User: The target is leucyl/phenylalanyl-tRNA--protein transferase: MPYRLNPNTLDFPPVQYADEDGLLAVGGDLSEERIIKAYKNGIFPWYSDYSPILWWSPDPRFVILPNNFKFAKSLRPILRKQEFKVTFNKAFERVMQHCKMAYRPDQEGTWITSEMQQAFINLHYQGFAHSVEVWKNDKLVGGLYGEIVGTCFFGESMFALENNASKVGFVVLMKNLLANGFEMIDCQVFTEHLSRFGADMIPREEFIERLEKGKEKIFDKENFEKNFNDSAEFIL

The starting nanobody is: QLQLVESGGGLVQAGGSMRLSCAASRNLFAYIRGWHRQAPGKQRELVAKILFFFTYYADSVKGRFTISRDNTKNTVYLQMNSLKVEDTAVYYCAAHHPPWGDDYWGQGTQVTVSS

The predicted pose of the binder on its target:
């Protein structure tokens, strides 16, 4: 039985109370304070428009550790050509809108509700949520968004309107994160897509220990934005 | 790599019951699991889906079909009661994780309802 959140507090149960599917709690709200507290404790919201708000902390957790990051050889020529320009925090709202509007013909409903969209836009302007934009000929053709806690990046979703656009964005982001001392990229749950970039399962206890250690460092957003580098000589 | 394997299809008389199973080769945290069907000459359609224990059913099967899951076996079930000839189709199980666009499908199992 998942824990029902008390609407009058921001408290979460200990992550060890998550069930065998990783579901920890039901309800609450999408206030910026609650979402920030959730990510800082290794908890994330994910739900569908036919369910209440669901809060998760899976065991094991799906992450990319620095030494395991890799990408396909076939992406190297694409990166070398530099036909895509990659930026950070230039169009968060547009990236979020594309992720929300992504068409999936075998699915009914959406996992990004209007309430969730607005909450993450607000978190972006507070400096908690961040976006990567992939441009070609001044058109936004791909992107992704996520959150940062200390030295951990939490990946949320991505979109691509051209082949490889999201993969290019992810590789550029990863190289910049690693060069800036990031120690863990949270992918949350298994996907084959992220396995190809080196994601693998670690015990939740290890994930929490790494997250807590990473909190000892403060993310320097202005410096990261200033030095964000998409050049082929940096990436390759 | 990730595999979904259906079982339980076959021939059944109208008014009868049948249970389909879909086993996943690994635990699928926070995946929407579900069943679709495709009758000859028709488009594939959603039958039922489940996230945790929150369910959704197509109108054509509400009250007759029940989707459920066994957390210990990575398995999702479709219990089909009061079967009708129009339920005849190939039934596919599916697992979806929309944030990253991962979609997985079984090979399908034939259900034939005879009058």
């Amino acid at each position: 039985m998942p824990y029902r959140l008390n609407p009058n507090t921001l408290d979460f149960p200990p992550v060890q109370y998550a069930d065998e599917d990783g579901l920890l709690a039901v309800g609450g709200d999408l206030s910026e304070e609650r979402i920030i507290k959730a990510y800082k404790n290794g908890i994330f919201p994910w739900y569908s428009d036919y369910s209440p708000i669901l809060w998760w902390s899976p065991d094991p957790r799906f992450v990319i550790l620095p030494n395991n990051f890799k990408f396909a050889k076939s992406l190297r020529p694409i990166l070398r050509k530099q036909e895509f320009k990659v930026t950070f925090n230039k169009a968060f709202e547009r990236v979020m809108q594309h992720c929300k509007m992504a068409y999936r013909p075998d699915q009914e409903g959406t996992w990004i509700t209007s309430e969730m969209q607005q909450a993450f836009i607000n978190l972006h302007y507070q400096g908690f949520a961040h976006s990567v934009e992939v441009w070609k000929n001044d058109k936004l053709v791909g992107g992704l968004y996520g959150e940062i806690v200390g030295t951990c990046f939490f990946g949320e979703s991505m979109f691509a309107l051209e082949n490889n656009a999201s993969k290019v964005g992810f590789v550029v982001l990863m190289k910049n994160l690693l060069a800036n001392g990031f120690e863990m990229i949270d992918c949350q749950v298994f996907t084959e897509h992220l396995s190809r970039f080196g994601a693998d399962m670690i015990p939740r206890e290890e994930f929490i220990e790494r997250l807590e250690k990473g909190k000892e460092k403060i993310f320097d957003k202005e410096n990261f934005e200033k030095n964000f580098n998409d050049s082929a000589e940096f990436i390759l | 790599q990730l595999q979904l394997v259906e079982s339980g299809g076959g021939l059944v008389q109208a008014g009868g019951s049948m249970r389909l199973s879909c086993a996943a080769s690994r635990n699928l945290f926070a995946y929407i699991r579900g069943w679709h069907r495709q009758a000859p000459g028709k488009q594939r359609e959603l039958v039922a889906k489940i996230l945790f224990f929150f369910t959704y059913y197509a109108d054509s099967v509400k009250g007759r079909f029940t989707i459920s899951r066994d957390n210990t076996k990575n398995t999702v079930y479709l219990q089909m009661n009061s079967l009708k000839v129009e339920d005849t189709a190939v039934y596919y199980c599916a697992a979806h994780h929309p944030p990253w666009g991962d979609d997985y499908w079984g090979q399908g199992t034939q259900v034939t309802v005879s009058s």

How does it sit?

Reply: With each chain numbered sequentially, CDR3 sets Pro99 against target Trp46 and Trp111, and Trp100 against target residues 155–158. CDR1 meets target Phe190, while CDR2 covers target Tyr50 and Trp56. All structures and binding outcomes here are computed, and none has been tested experimentally.

User: What does Arg26→Gly/Phe29→Val/Leu51→Trp do to the binder?

Reply: Arg26 touches target Phe190, Phe29 target Asp21 and Val189, and Leu51 target Trp46 and Trp56. Predicted binding is about unchanged. Trp51 meets target Trp46 and Tyr47, and binder Asn27 takes over the Phe190 contact, perhaps compensating.

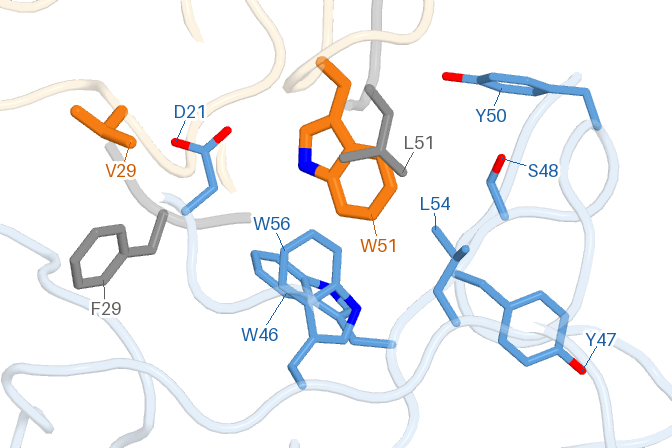
Leu51→Trp/Phe29→Val near target Asp21 and Trp46, with old side chains gray, new ones orange and target residues blue. Here and below, any dashes link polar atoms that lie close in one sampled model; the text counts only contacts that most of the models share.

User: And Tyr31→Phe/Ile32→Met?

Reply: Tyr31 hydrogen-bonds to the target's Phe190 backbone, and Ile32 grazes target Trp46 and Tyr50. This mutant is predicted to bind far worse, with no reliable placement. Losing the hydroxyl may matter, but neither substitution is isolated.

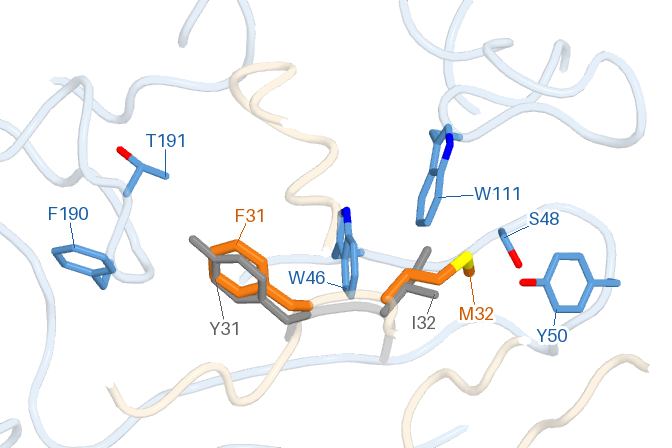
Tyr31→Phe/Ile32→Met near target Trp46 and Phe190.

User: Tyr56→Arg/Trp100→Asn/Tyr104→His?

Reply: The tyrosines touch target Glu108 and Glu192 respectively, while Trp100 spans target residues 155–158, Thr191 and Leu194. Predicted binding is far worse, and the pose is uncertain. Removing three aromatic side chains probably sacrifices too much packing.

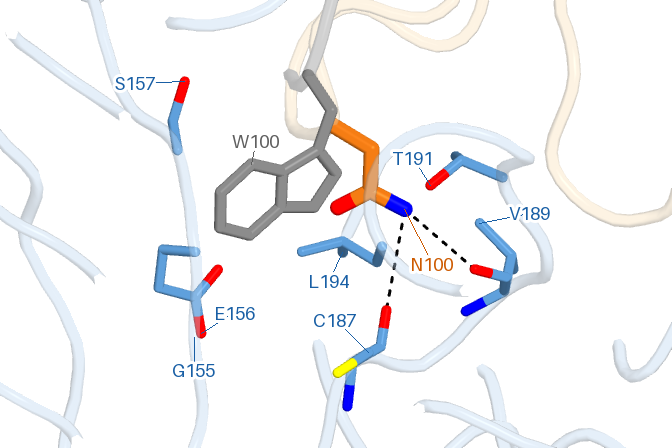
Trp100→Asn near target Glu156 and Leu194.

User: What about Pro99→Leu?

Reply: Besides touching the two target tryptophans, Pro99 makes a backbone hydrogen bond to target Ser157. Leucine is predicted to bind far worse. No dependable pose emerges; proline's rigid ring may shape the loop for these contacts.

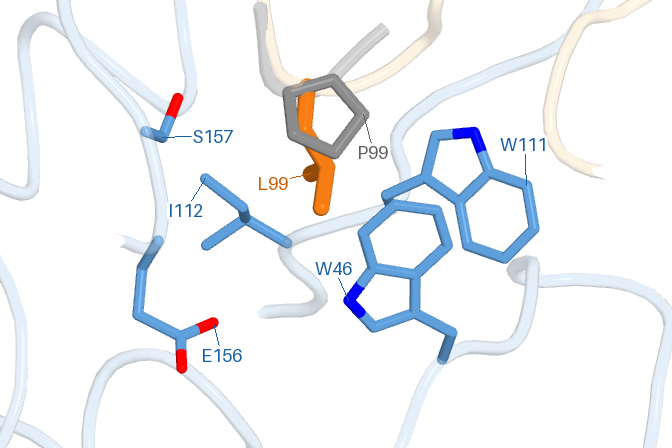
Pro99→Leu near target Trp46, Trp111 and Ser157.

User: Thr55→Ala?

Reply: Thr55 only brushes target Tyr50. The mutant is predicted to bind about as well. Ala55 has no lasting contact, suggesting this peripheral side chain contributes little.

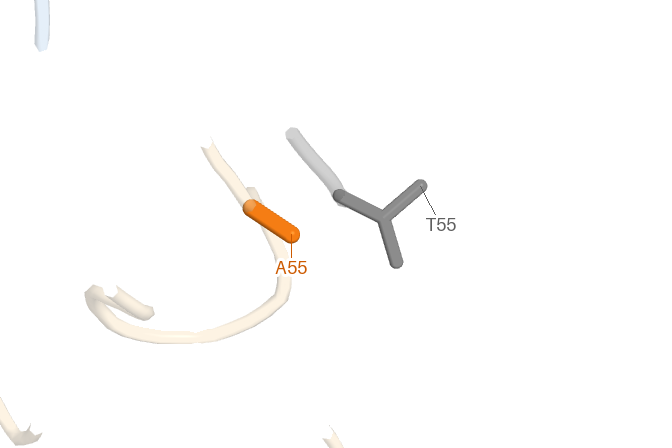
Thr55→Ala, with no target residue close enough to draw.

User: Gly101→Leu/Asp102→Thr?

Reply: Gly101 has no stable partner, while Asp102 touches target Thr191 and hydrogen-bonds to the target's Glu192 backbone. Predicted binding holds level. Both replacements make only glancing contacts, and new packing by binder Leu51 may offset the lost bond.

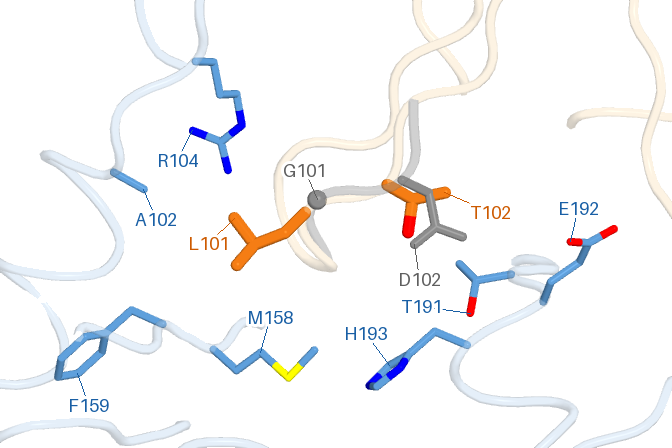
Gly101→Leu/Asp102→Thr near target Met158 and Thr191.

User: Trp100→Arg?

Reply: Trp100 lies along the target's 155–158 strand and against its Leu194. Arginine is predicted to bind far worse, leaving no convincing pose. A flexible, charged chain probably cannot replace the broad, flat indole.

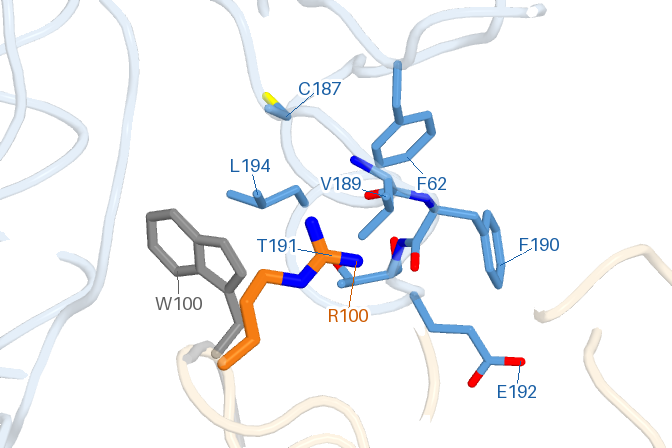
Trp100→Arg, laid onto the earlier pose, near target Cys187 and Leu194.

User: Asp102→Glu?

Reply: Asp102 contacts target Thr191 and the Glu192 backbone. This mutant is predicted to bind better and becomes the parent sequence. Glu102 keeps the Thr191 contact and hydrogen-bonds to the target's His193 backbone, so the extra methylene may give it a more comfortable reach.

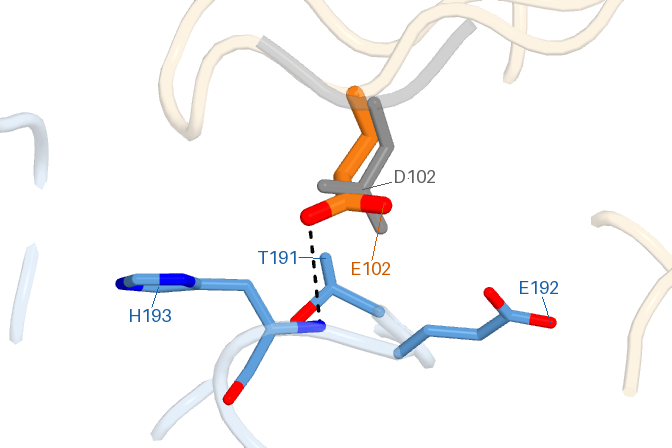
Asp102→Glu near target Thr191, Glu192 and His193.

User: How does Arg26→Gln/Phe54→Thr fare?

Reply: Arg26 rests on target Phe190, and Phe54 on target Tyr50, Ser51, Pro52 and Leu54. The pair is predicted to bind worse. The pose shifts, with Gln26 keeping its partner but Thr54 retaining only Tyr50, which hints at a cost from lost packing.

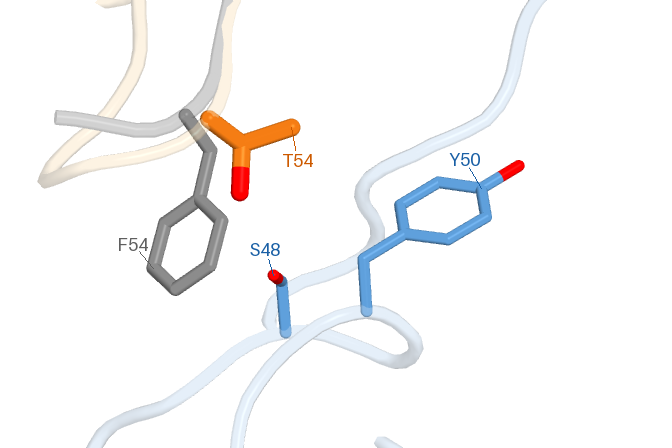
Phe54→Thr near target Ser48 and Tyr50, with the old binder laid onto the new pose.

User: And Phe54→Thr alone?

Reply: This removes the ring from those same four target residues, and predicted binding is again worse. The binder shifts and Thr54 hydrogen-bonds to target Ser48, apparently a poor exchange for broad aromatic contact.

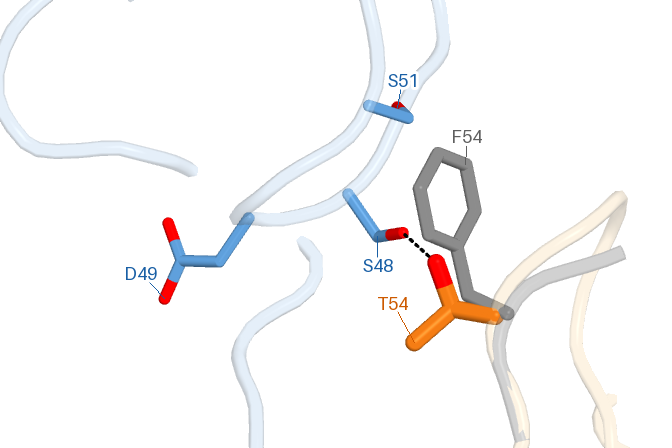
Phe54→Thr near target Ser48 and Ser51, with the old binder laid onto the new pose.

User: Phe29→Val/Pro98→Glu?

Reply: Phe29 now touches target Asp21 and Pro58, and Pro98 target Trp46, Tyr103 and Trp111. Little change in binding is predicted. Val29 meets target Pro58 and Val189, while Glu98 lies against target Arg104 and hydrogen-bonds to the target's Trp111 backbone, plausibly an even trade.

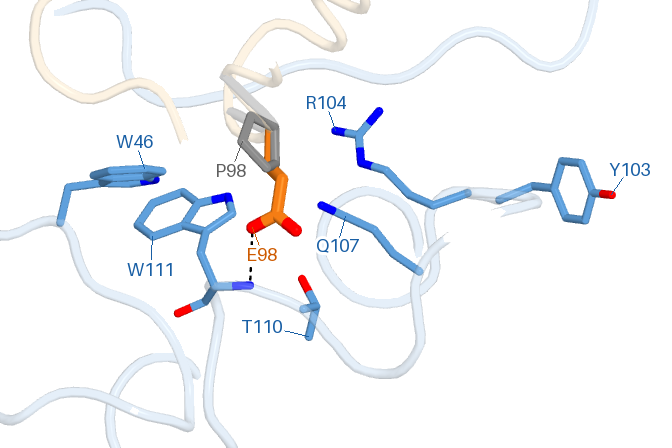
Pro98→Glu near target Arg104 and Trp111.

User: Leu51→Arg/Phe52→Leu/Phe53→Pro?

Reply: Leu51 sits among target Tyr47, Tyr50, Leu54 and Trp56. Phe52 covers target Pro2 and Leu23, and Phe53 grazes that proline. The mutant is predicted to bind worse. Arg51 reaches target Trp46 and Trp56, but the other two hardly make contact. This largely nonpolar patch may disfavor the charge, the loss of both aromatic rings, or both.

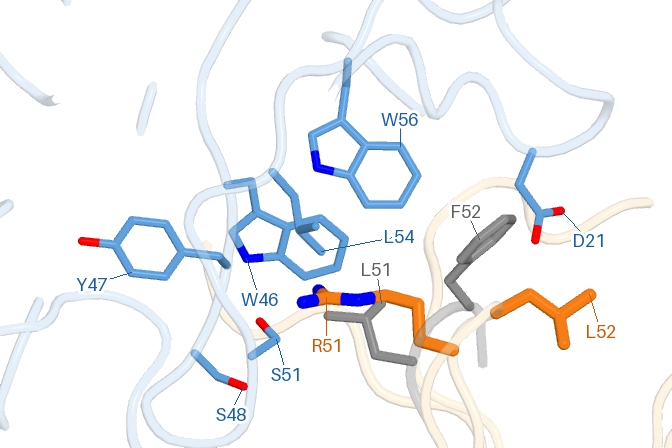
Leu51→Arg/Phe52→Leu near target Trp46 and Trp56.

User: Thr55→Val/His97→Val/Glu102→Leu?

Reply: Thr55 skims target Tyr50, His97 touches target Trp46 and Val189, and Glu102 bonds to the target's His193 backbone. Worse binding is predicted. Val97 contacts target Thr191 instead, and Leu102 still packs but cannot make that hydrogen bond. Either loss could contribute.

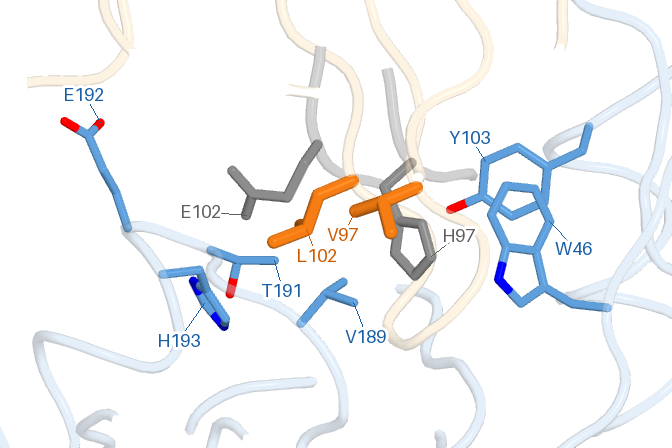
His97→Val/Glu102→Leu near target Trp46, Thr191 and His193.

User: Arg26→Lys?

Reply: Arg26 leans on target Phe190. Lysine is predicted to bind worse. It keeps that contact, although binder Ala30, Ile32 and Leu51 each lose one. Since glycine is tolerated here in combination, the contacts offer no clear explanation.

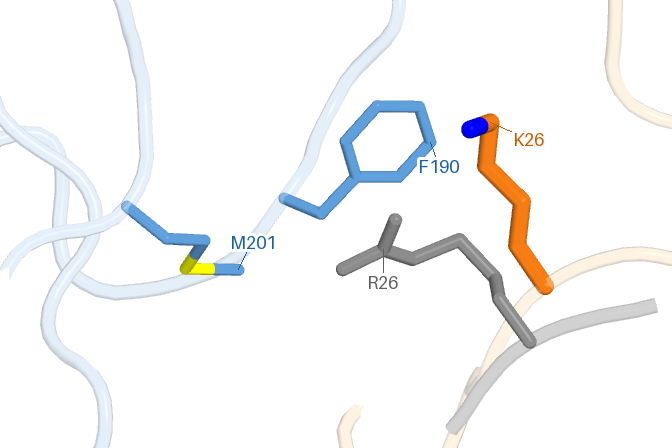
Arg26→Lys near target Phe190 and Met201.

User: Phe29→Gly/Thr55→Ala?

Reply: Phe29 lies against target Asp21 and Pro58, with Thr55 at the edge of target Tyr50. Predicted to bind better, this mutant becomes the parent sequence. Both new residues make only faint contact, while binder Asn27 gains a hydrogen bond to target Asp21. Ala55 alone is neutral in the starting design, so glycine may be letting CDR1 settle, though it is not tested separately.

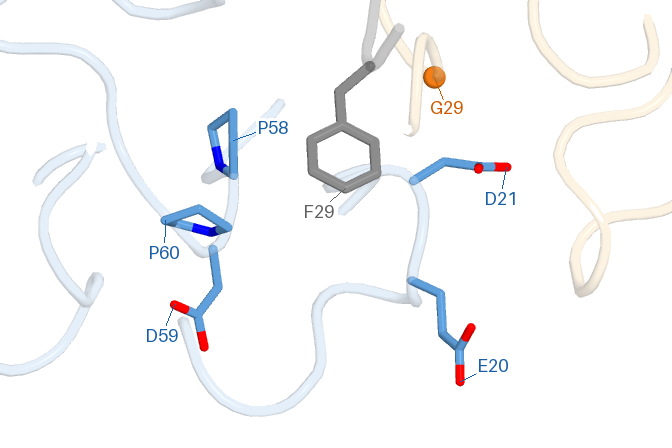
Phe29→Gly near target Asp21 and Pro58.

User: Lys49→Asn/Phe52→Gly/His97→Tyr?

Reply: Lys49 touches target Tyr50, Phe52 target Pro2 and Leu23, and His97 target Trp46 and Val189. The combination is predicted to bind better, and all three substitutions are carried forward. Asn49 and Gly52 scarcely touch the target, but binder Phe53 takes over Phe52's partners. Tyr97 offers histidine's partners a larger ring. Either rearrangement may help, and the credit cannot be divided.

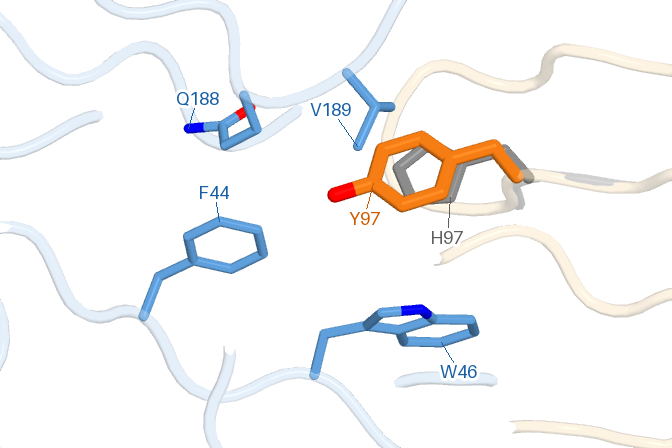
His97→Tyr near target Trp46 and Val189.

User: Ile50→Leu?

Reply: Ile50 has only marginal contact with target Tyr50. Predicted binding is much the same, so the parent sequence stays. Leucine is equally marginal, which probably explains the tolerance.

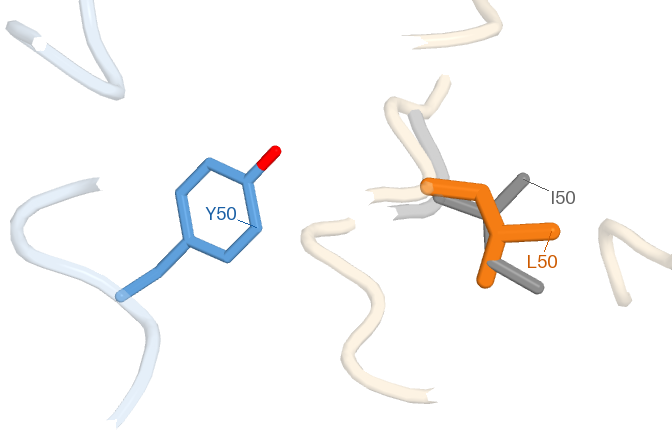
Ile50→Leu near target Tyr50.

User: Which design comes out best overall?

Reply: The one carrying Phe29→Gly/Lys49→Asn/Phe52→Gly/Thr55→Ala/His97→Tyr/Asp102→Glu: QLQLVESGGGLVQAGGSMRLSCAASRNLGAYIRGWHRQAPGKQRELVANILGFFAYYADSVKGRFTISRDNTKNTVYLQMNSLKVEDTAVYYCAAHYPPWGEDYWGQGTQVTVSS

It is predicted to bind far better than the start, with a confidently modelled interface.

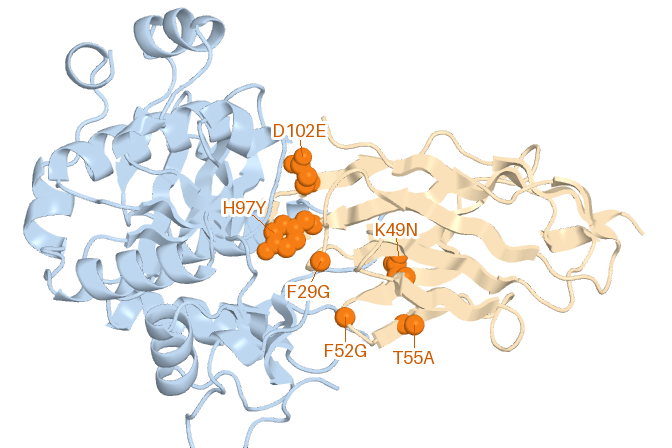
The final complex, with the target pale blue, the binder pale orange and side chains that differ from the start as orange spheres.

User: What does this target want from a binder?

Reply: The predictions favor a CDR3 built around Pro99 and Trp100. The proline lies against target Trp46 and Trp111. The tryptophan covers the target's 155–158 strand and, in the best design, hydrogen-bonds to target Gln188 and the Cys187 backbone. Nearby, binder position 102 favors glutamate, which reaches the target backbone at Glu192 or His193.

In CDR2, they favor aromatic Phe54 against target Pro52 and Leu54. With less direct evidence, they also support nonpolar Leu51, an aromatic ring at 52 or 53 over target Leu23, Tyr97 against target Trp46, and a CDR1 with Gly29 and hydrogen-bonding Tyr31.

The single substitutions to avoid, on these predictions, are leucine at 99, arginine at 100, threonine at 54 and even the conservative lysine at 26. Binder positions 50 and 55 appear to tolerate modest changes.